The binder, a nanobody, covers a surface formed by a helix and the neighbouring strands of a CobW C-terminal domain-containing protein from Rotaria. This surface mixes exposed hydrophobic side chains with acidic and other polar ones. All structures and binding effects described here are computed and would need to be confirmed by experiment.

Target sequence: MDIKYITLNSITIELVGEFDFDELDQLIIQILWNEQNTTQEIVRMKGVLCLRNEATYRILQAVGQMYEFISTNENHYDNLRNCFVVIGSNLNQDILIEQFRKCIK

Starting nanobody: QVKLEESGGGLVQAGGSLRLSCAASERLSDNSFMAWFRQAPGAEREFVAVIKLSSGSAYYADSVKGRFTISRDNAKVTVYLQMNNLKREDTAVYFCAVVDRGEGYSMSDYEEYWGQGTQVTVSS

Predicted complex (target, then binder):
């Protein structure tokens, strides 16, 4: 049994602003379903997000290739801070942050 | 139990087009993902395309990007694969798969369903 391929690390992503839902949704399906990227493997994501045209926070949850956005009753009061954790192997923080930043409007 | 039925396969000349359909026996949850995979003789099954049923967001394997389009109907019971500019290397059995969580289940409760496959043969 080769235990090396189970080594995981985590990255915390903090961004200010509101995500465009369509761009964010497209990014997440791409990074979770990209079978050609044999070096990076995302196992879990979880965090709090602000989407355009929504006064309340959303929760992002991902396990493996599955993900969902969960509605909350928590009003952000224009405190547009997004914070979520990505857990996986061979994660590139700078690339991931830049990818998510491109979805902020 | 969800049953999947693929249709629309057949024989087509290179450069031609086909439209595959995958019909689910019952309505799927909004959190479901539907995907197409394919398997050529003697090869491993490979990913082709996926669509998130709630949003319509899609992702494609590099080998088919720009030529294939995955889509869903409004009832989220049928998923389509439009295949344009077909090449000989697209010859394979195409399988529809669904990953479905159902209502109220945790993320780890997803179930996976597969169709029987439909043959696509691209001739010279």
């Amino acid at each position: 049994m080769d235990i090396k391929y189970i080594t995981l690390n985590s990255i915390t992503i903090e961004l200010v602003g509101e995500f465009d839902f369509d761009e964010l949704d497209q990014l997440i399906i791409q990074i979770l379903w990209n079978e050609q990227n044999t070096t990076q493997e995302i196992v879990r994501m979880k965090g709090v997000l602000c989407l355009r045209n929504e006064a309340t926070y959303r929760i992002l949850q991902a396990v493996g290739q599955m993900y969902e956005f969960i509605s909350t009753n928590e009003n952000h009061y224009d405190n547009l801070r997004n914070c979520f954790v990505v857990i996986g192997s061979n994660l590139n923080q700078d690339i991931l942050i830049e990818q998510f930043r491109k979805c902020i409007k | 139990q969800v049953k999947l039925e693929e249709s629309g396969g057949g024989l087509v000349q290179a450069g031609g087009s086909l439209r595959l359909s995958c019909a689910a026996s019952e309505r799927l949850s909004d959190n479901s993902f539907m995907a197409w995979f394919r398997q050529a003789p003697g090869a491993e099954r490979e990913f082709v395309a996926v669509i998130k049923l709630s949003s319509g967001s899609a992702y494609y394997a590099d080998s088919v990007k720009g030529r294939f389009t995955i889509s869903r109907d409004n009832a989220k019971v049928t998923v389509y694969l439009q295949m344009n500019n077909l090449k000989r290397e697209d010859t394979a059995v195409y399988f529809c798969a669904v990953v479905d969580r159902g209502e109220g289940y945790s993320m780890s409760d997803y179930e996976e369903y597969w169709g029987q496959g439909t043959q696509v043969t691209v001739s010279s």

Numbering is sequential along each chain and follows no antibody scheme. Swaps are always in the binder, and each mutant is made from and compared with the parent sequence, meaning the best design up to that point.

The first mutant, Phe33Val, alters a CDR1 ring that lies against target Ile29, Trp33, Met66 and Tyr67. With this swap in place, the binder is predicted to bind far worse. No reliable pose emerges. Valine is probably too short to span the hydrophobic patch between the target's helix and strand.

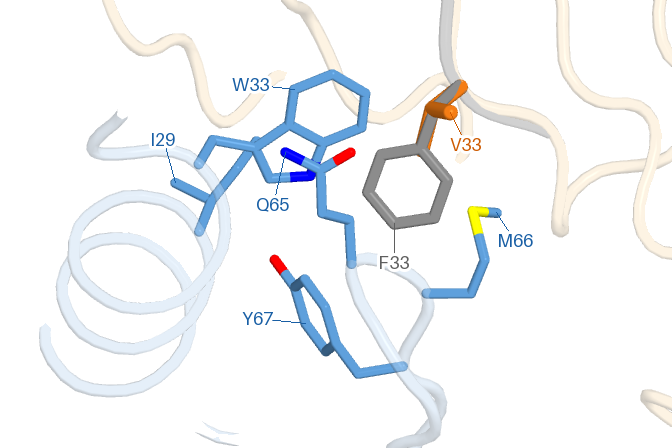
Phe33Val laid onto the parent's pose near target Ile29, Trp33, Met66 and Tyr67, with the old side chain gray, the new one orange and target residues blue. The close-ups each come from a single predicted structure, whose polar contacts are dashed; the description keeps to bonds found in a majority of the models.

Ser57Ile + Ala58Asp + Tyr59Met rewrites a stretch of CDR2. Ser57 hydrogen-bonds to target Asp25, the Ala58 backbone bonds to target Gln26, and Tyr59 covers target Ile29, Gln30, Trp33 and Asn34, with a hydrogen bond to the last. The set is a heavy loser for predicted binding, and the complex cannot be modelled with confidence. The lost hydroxyl, the lost ring and the added charge near an acidic site could each contribute.

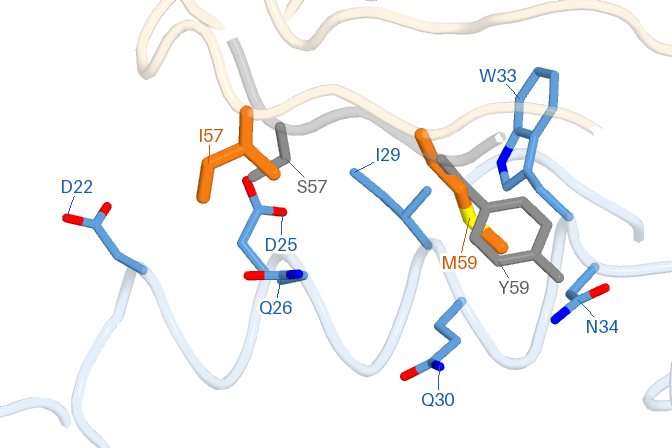
Tyr59Met and Ser57Ile beside target Asp25, Gln26, Ile29, Gln30, Trp33 and Asn34.

In Ala58Thr + Asp100Asn + Ser108Glu, Ala58 supplies the backbone bond to target Gln26, while the two CDR3 residues have no steady partner. This mutant is predicted to outbind the parent sequence and replaces it. Thr58 keeps the backbone bond, Asn100 grazes target Met66, and Glu108 forms a salt bridge with target Arg44. Framework Asp62 also gains a backbone hydrogen bond to target Gln36. The new charge pair may help, but no swap is tested alone.

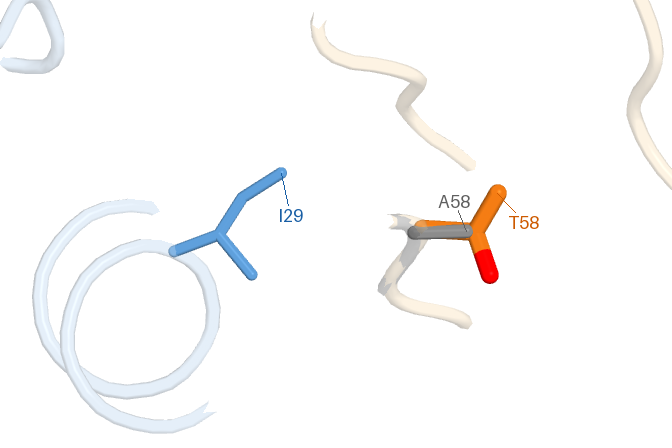
Ala58Thr next to target Ile29.

Ala35Gly + Arg101Val removes a CDR1 methyl group touching target Trp33 and a CDR3 salt bridge to target Glu68. Predicted affinity is lower than the parent's. Gly35 has no steady contact, Val101 meets target Val63 and Met66, and the binder shifts. Binder Phe37 and Val99 reach target Trp33, but Ser55 loses its hydrogen bond to target Asp25, and Tyr59 leaves target Trp33 and Asn34. The new greasy contacts apparently do not repay these losses.

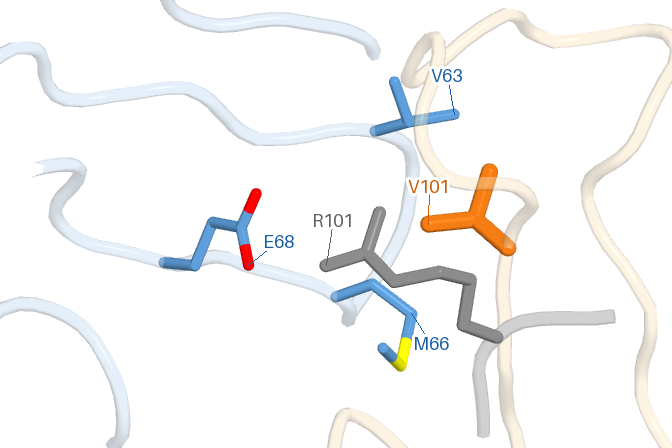
Arg101Val among target Val63, Met66 and Glu68.

Lys52Leu + Glu108Gly changes two charged residues. Lys52 in CDR2 pairs with target Asp25 and rests against target Tyr67, and Glu108 pairs with target Arg44. With both swaps, the binder is expected to bind much more weakly, and its placement is uncertain. Neither replacement can form a salt bridge, and glycine may also loosen CDR3.

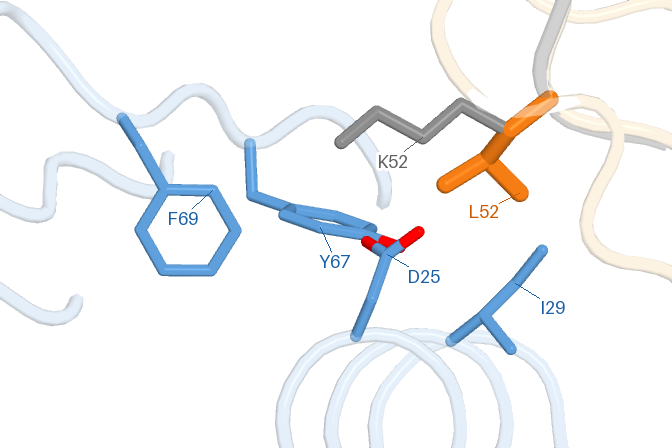
Lys52Leu laid onto the parent's pose near target Asp25, Ile29, Tyr67 and Phe69.

Ser55Thr + Tyr59Thr + Val99Ala involves the Ser55 hydrogen bond to target Asp25, the Tyr59 ring along the target helix, and the contact of CDR3 Val99 with target Met66. The combination ranks as a severe loser for modelled binding and yields no trustworthy pose. Shrinking both Tyr59 and Val99 plausibly strips away too much hydrophobic surface, although the swaps cannot be separated.

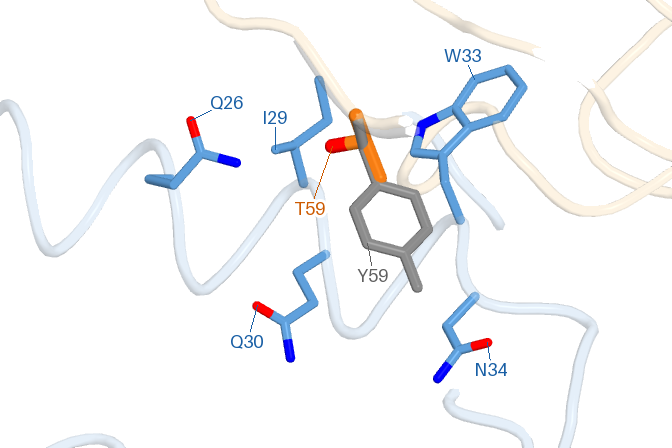
Tyr59Thr laid onto the parent's pose beside target Gln26, Ile29, Gln30, Trp33 and Asn34.

Val99Leu alone lengthens that CDR3 side chain next to target Met66. The mutant is predicted to outbind the parent sequence and is carried forward. Leu99 keeps target Met66 and also reaches target Trp33, while the backbone bond from binder Asp62 to target Gln36 disappears. The extra carbon probably fills space between the two hydrophobic side chains.

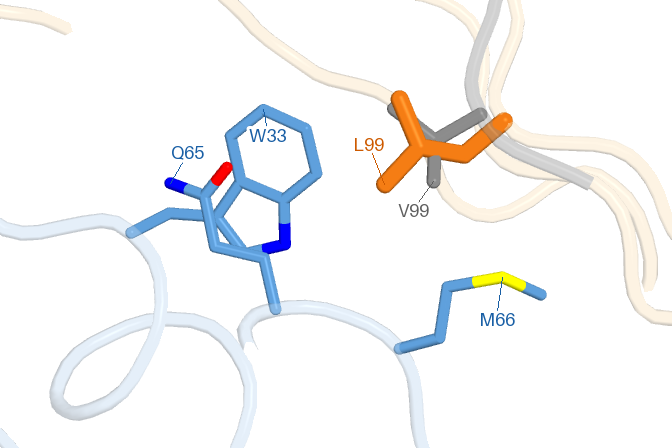
Val99Leu with target Trp33, Gln65 and Met66.

Arg101Gly deletes the side chain that pairs with target Glu68. Computed affinity is far below the parent's. The pose moves, leaving Gly101 only faintly in touch with target Lys46 and Gln61. Also lost are the binder's Asn31 hydrogen bond to target Glu68, Lys52 salt bridge to target Asp25 and Met107 contact with target Met66. Since the mutant carrying Val101 also shifts, the arginine likely helps hold the whole binder in register.

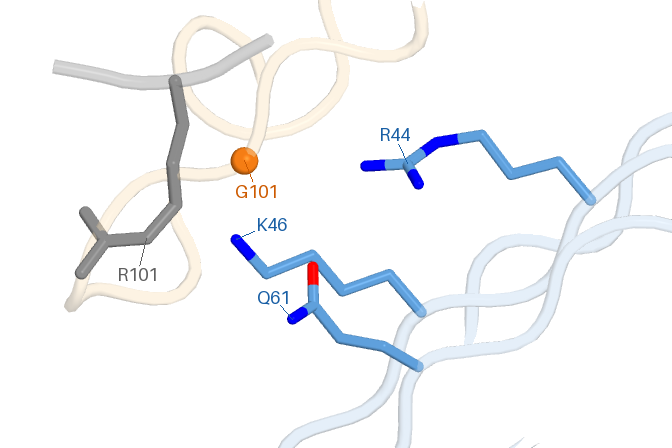
Arg101Gly, with the parent laid onto the new pose, near target Arg44, Lys46 and Gln61.

Phe33Trp + Val50Met + Leu99Gln changes three binder residues that all touch target Trp33. Phe33 also meets target Met66 and Tyr67, CDR2 Val50 meets target Ile29, and Leu99 meets target Met66. With these swaps in place, predicted binding is far worse, and no dependable complex forms. Two larger side chains may crowd this patch, and glutamine brings a polar amide into it.

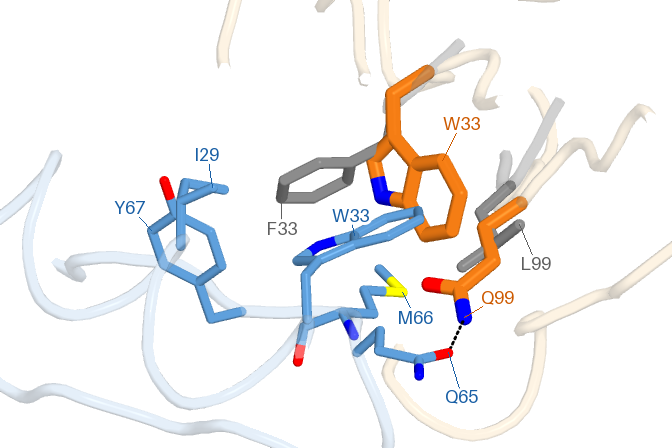
Phe33Trp and Leu99Gln facing target Ile29, Trp33, Met66 and Tyr67.

Val50Pro + Tyr59Phe alters the CDR2 residues that share target Ile29 and Trp33, with Tyr59 also covering target Gln30 and Asn34. The pair is a loser for predicted binding. Pro50 retains the valine's contacts, but Phe59 keeps only target Gln30 and Asn34. Either the missing hydroxyl or a backbone distortion from proline could displace the ring.

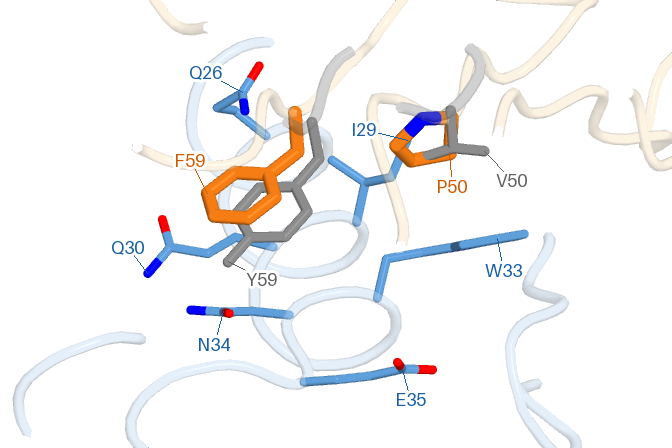
Tyr59Phe and Val50Pro along target Ile29, Gln30, Trp33 and Asn34.

In Ser57Thr + Met107Phe, the serine bonds to target Asp25 and touches target Ile29, and the CDR3 methionine lies across target Gln61, Val63, Met66, Tyr67 and Glu68. The mutant outbinds the parent in the prediction and becomes the new parent sequence. Thr57 preserves the hydrogen bond and fits against target Asp25, Gln26 and Ile29. Phe107 keeps the methionine's partners and adds target Ala62. Both swaps enlarge a contact while keeping its character, so either may account for the gain.

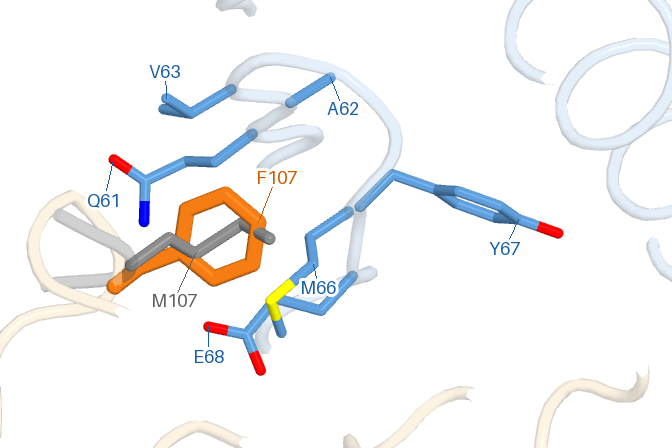
Met107Phe over target Gln61, Ala62, Val63, Met66, Tyr67 and Glu68.

Phe107Tyr + Tyr110Arg adds a hydroxyl to the ring on the target strands and replaces a CDR3 tyrosine touching target Met66. Predicted affinity is similar to that of the parent, which is retained. Tyr107 contacts only target Val63, Arg110 still meets target Met66, and the bridge from binder Glu108 to target Arg44 is gone. The contacts do not explain why these losses cost so little.

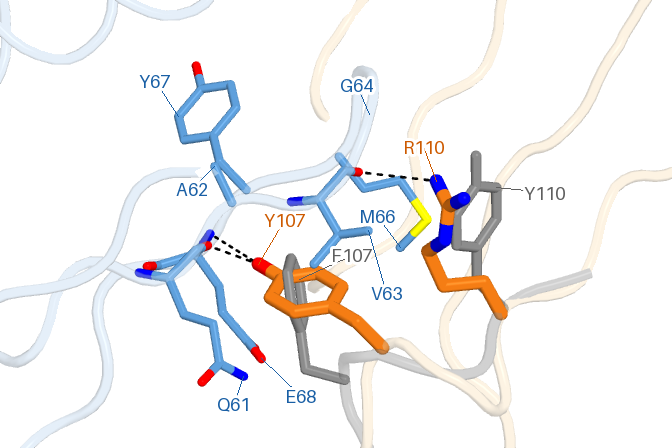
Phe107Tyr and Tyr110Arg near target Gln61, Val63, Met66, Tyr67 and Glu68.

Phe33Val returns in the current parent, where the ring touches target Trp33, Met66 and Tyr67. With the swap in place, the binder is expected to bind worse, though this time a pose is obtained. Val33 reaches only target Trp33. Binder Lys52 trades its salt bridge with target Asp25 for a hydrogen bond to the target Tyr67 backbone, Asn31 settles against target Glu68, and Tyr59 loses target Ile29. Valine again seems too short, with the swaps adopted since perhaps cushioning the loss.

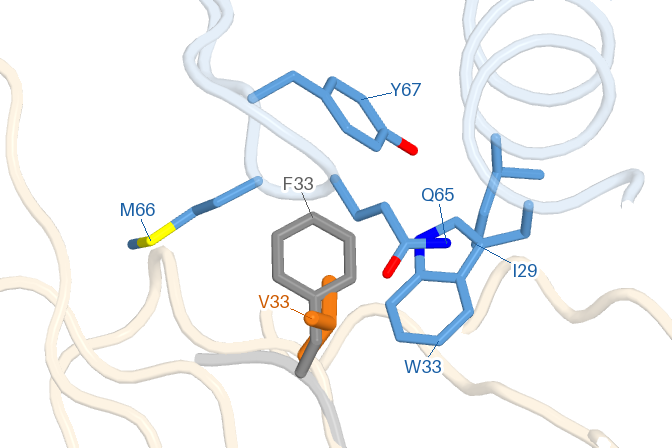
Phe33Val facing target Ile29, Trp33, Met66 and Tyr67.

Tyr110Asn puts a small amide in place of the ring beside target Met66. The swap is roughly neutral for predicted binding and is not kept. Asn110 still touches target Met66, while binder Glu108 again loses target Arg44. Neither the ring nor that salt bridge appears essential in this background.

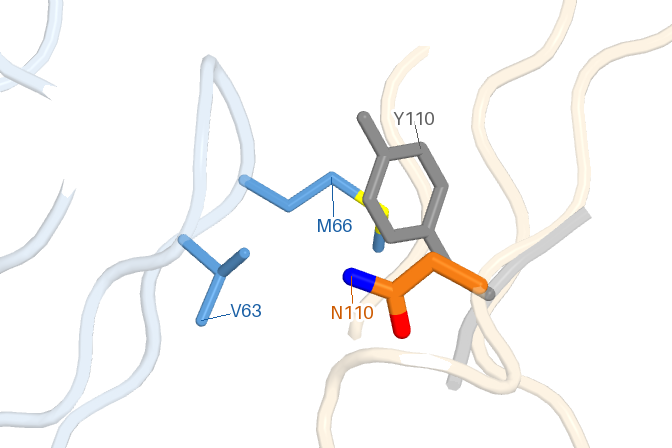
Tyr110Asn beside target Val63 and Met66.

Ser55Arg + Tyr59Val replaces a serine that touches target Phe21 and bonds to target Asp25, together with the tyrosine on the target helix. The mutant is predicted to underperform the parent sequence. Arg55 keeps target Phe21 and forms salt bridges with target Asp22 and Asp25. However, Val59 misses target Trp33, and Thr57 no longer fits closely against target Asp25 and Ile29. Looser packing may outweigh both the new charge pairs and the contacts gained elsewhere, which include a backbone bond from binder Tyr60 to target Asn34.

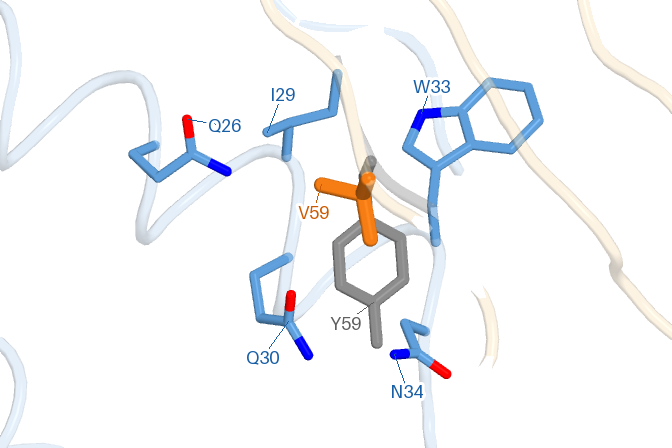
Tyr59Val along target Gln26, Ile29, Gln30, Trp33 and Asn34.

Phe107Trp enlarges the ring spanning target Gln61 to Val63 and Met66 to Glu68. Modelled affinity is about the same, so the parent stands. Trp107 loses target Ala62 but hydrogen-bonds to target Glu68, and framework Phe47 and Asp62 pick up target Glu35 and Gln36, respectively. The site seems open enough to accept an indole without rewarding it.

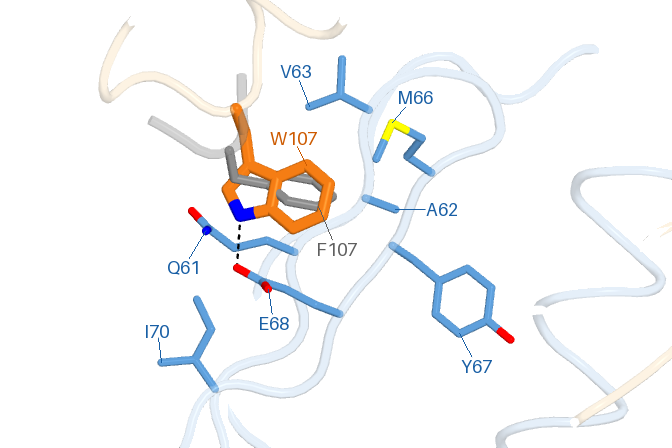
Phe107Trp over target Gln61, Val63, Met66, Tyr67 and Glu68.

Val50Phe + Arg101Gly + Tyr110Gln changes the binder's contacts with target Ile29 and Trp33, Glu68, and Met66, respectively. With all three in place, the binder is predicted to bind far worse and finds no convincing pose. Arg101Gly is very damaging alone in an earlier parent and may suffice here, though a ring at position 50 could add crowding.

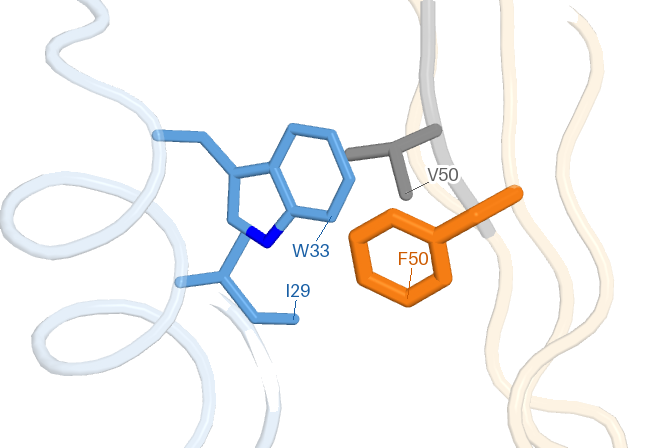
Val50Phe against target Ile29 and Trp33.

Phe33Ile substitutes a branched aliphatic chain for the ring touching target Trp33, Met66 and Tyr67. It comes out about neutral for predicted binding and is not adopted. Ile33 keeps all these partners. As with valine, binder Asn31 meets target Glu68, and Lys52 leaves target Asp25 for the target Tyr67 backbone. Because both mutants share that rearrangement, isoleucine's longer reach is the likely difference between them, suggesting that an aromatic ring is not required.

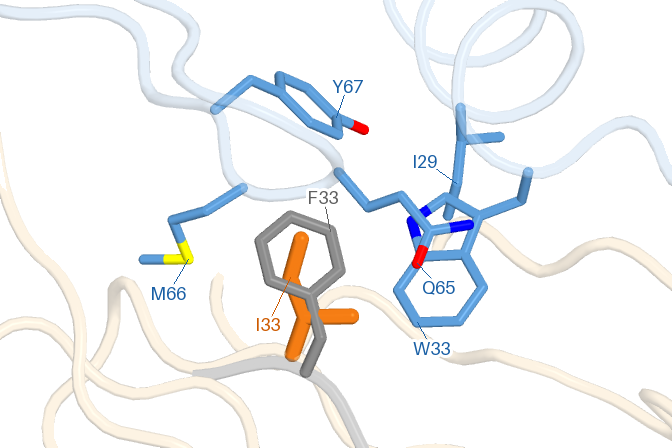
Phe33Ile facing target Ile29, Trp33, Met66 and Tyr67.

The best design overall carries Ser57Thr + Ala58Thr + Val99Leu + Asp100Asn + Met107Phe + Ser108Glu. It is predicted to bind far better than the starting nanobody, and its interface is modelled with confidence.

Final nanobody: QVKLEESGGGLVQAGGSLRLSCAASERLSDNSFMAWFRQAPGAEREFVAVIKLSSGTTYYADSVKGRFTISRDNAKVTVYLQMNNLKREDTAVYFCAVLNRGEGYSFEDYEEYWGQGTQVTVSS

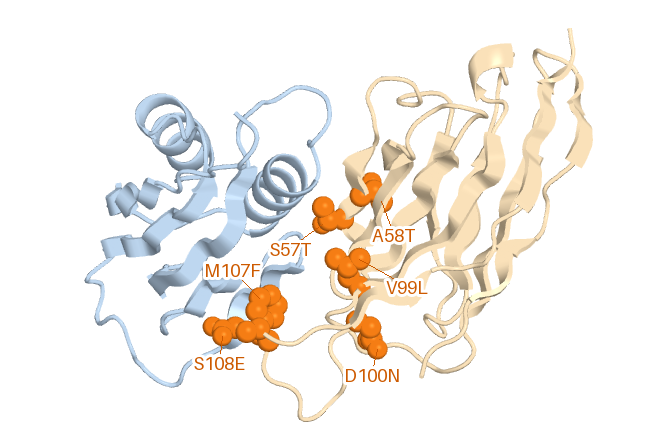
The final complex, with the target pale blue, the binder pale orange and side chains that differ from the start as orange spheres.

The predictions favor close hydrophobic cover of target Ile29, Trp33, Met66 and Tyr67. On the binder, this means phenylalanine or isoleucine at 33, leucine rather than valine at 99, and retention of Ala35, Val50 and Tyr59. Every mutant that replaces one of those last three fares worse in the models, although always with other swaps present. Phenylalanine or tryptophan suits position 107, over the target strands, while position 110 tolerates polar replacements.

Around this core, the predictions favor partners for the target's acids: above all Arg101 for target Glu68, and Lys52 with hydroxyl groups at 55 and 57 for target Asp25. The salt bridges from Lys52 to target Asp25 and from Glu108 to target Arg44 can each lapse with little predicted cost, and added charge pairs do not guarantee a gain. The changes to avoid are removing Arg101, shortening the side chains that span the hydrophobic patch, and loading that patch with bulkier and polar residues at once.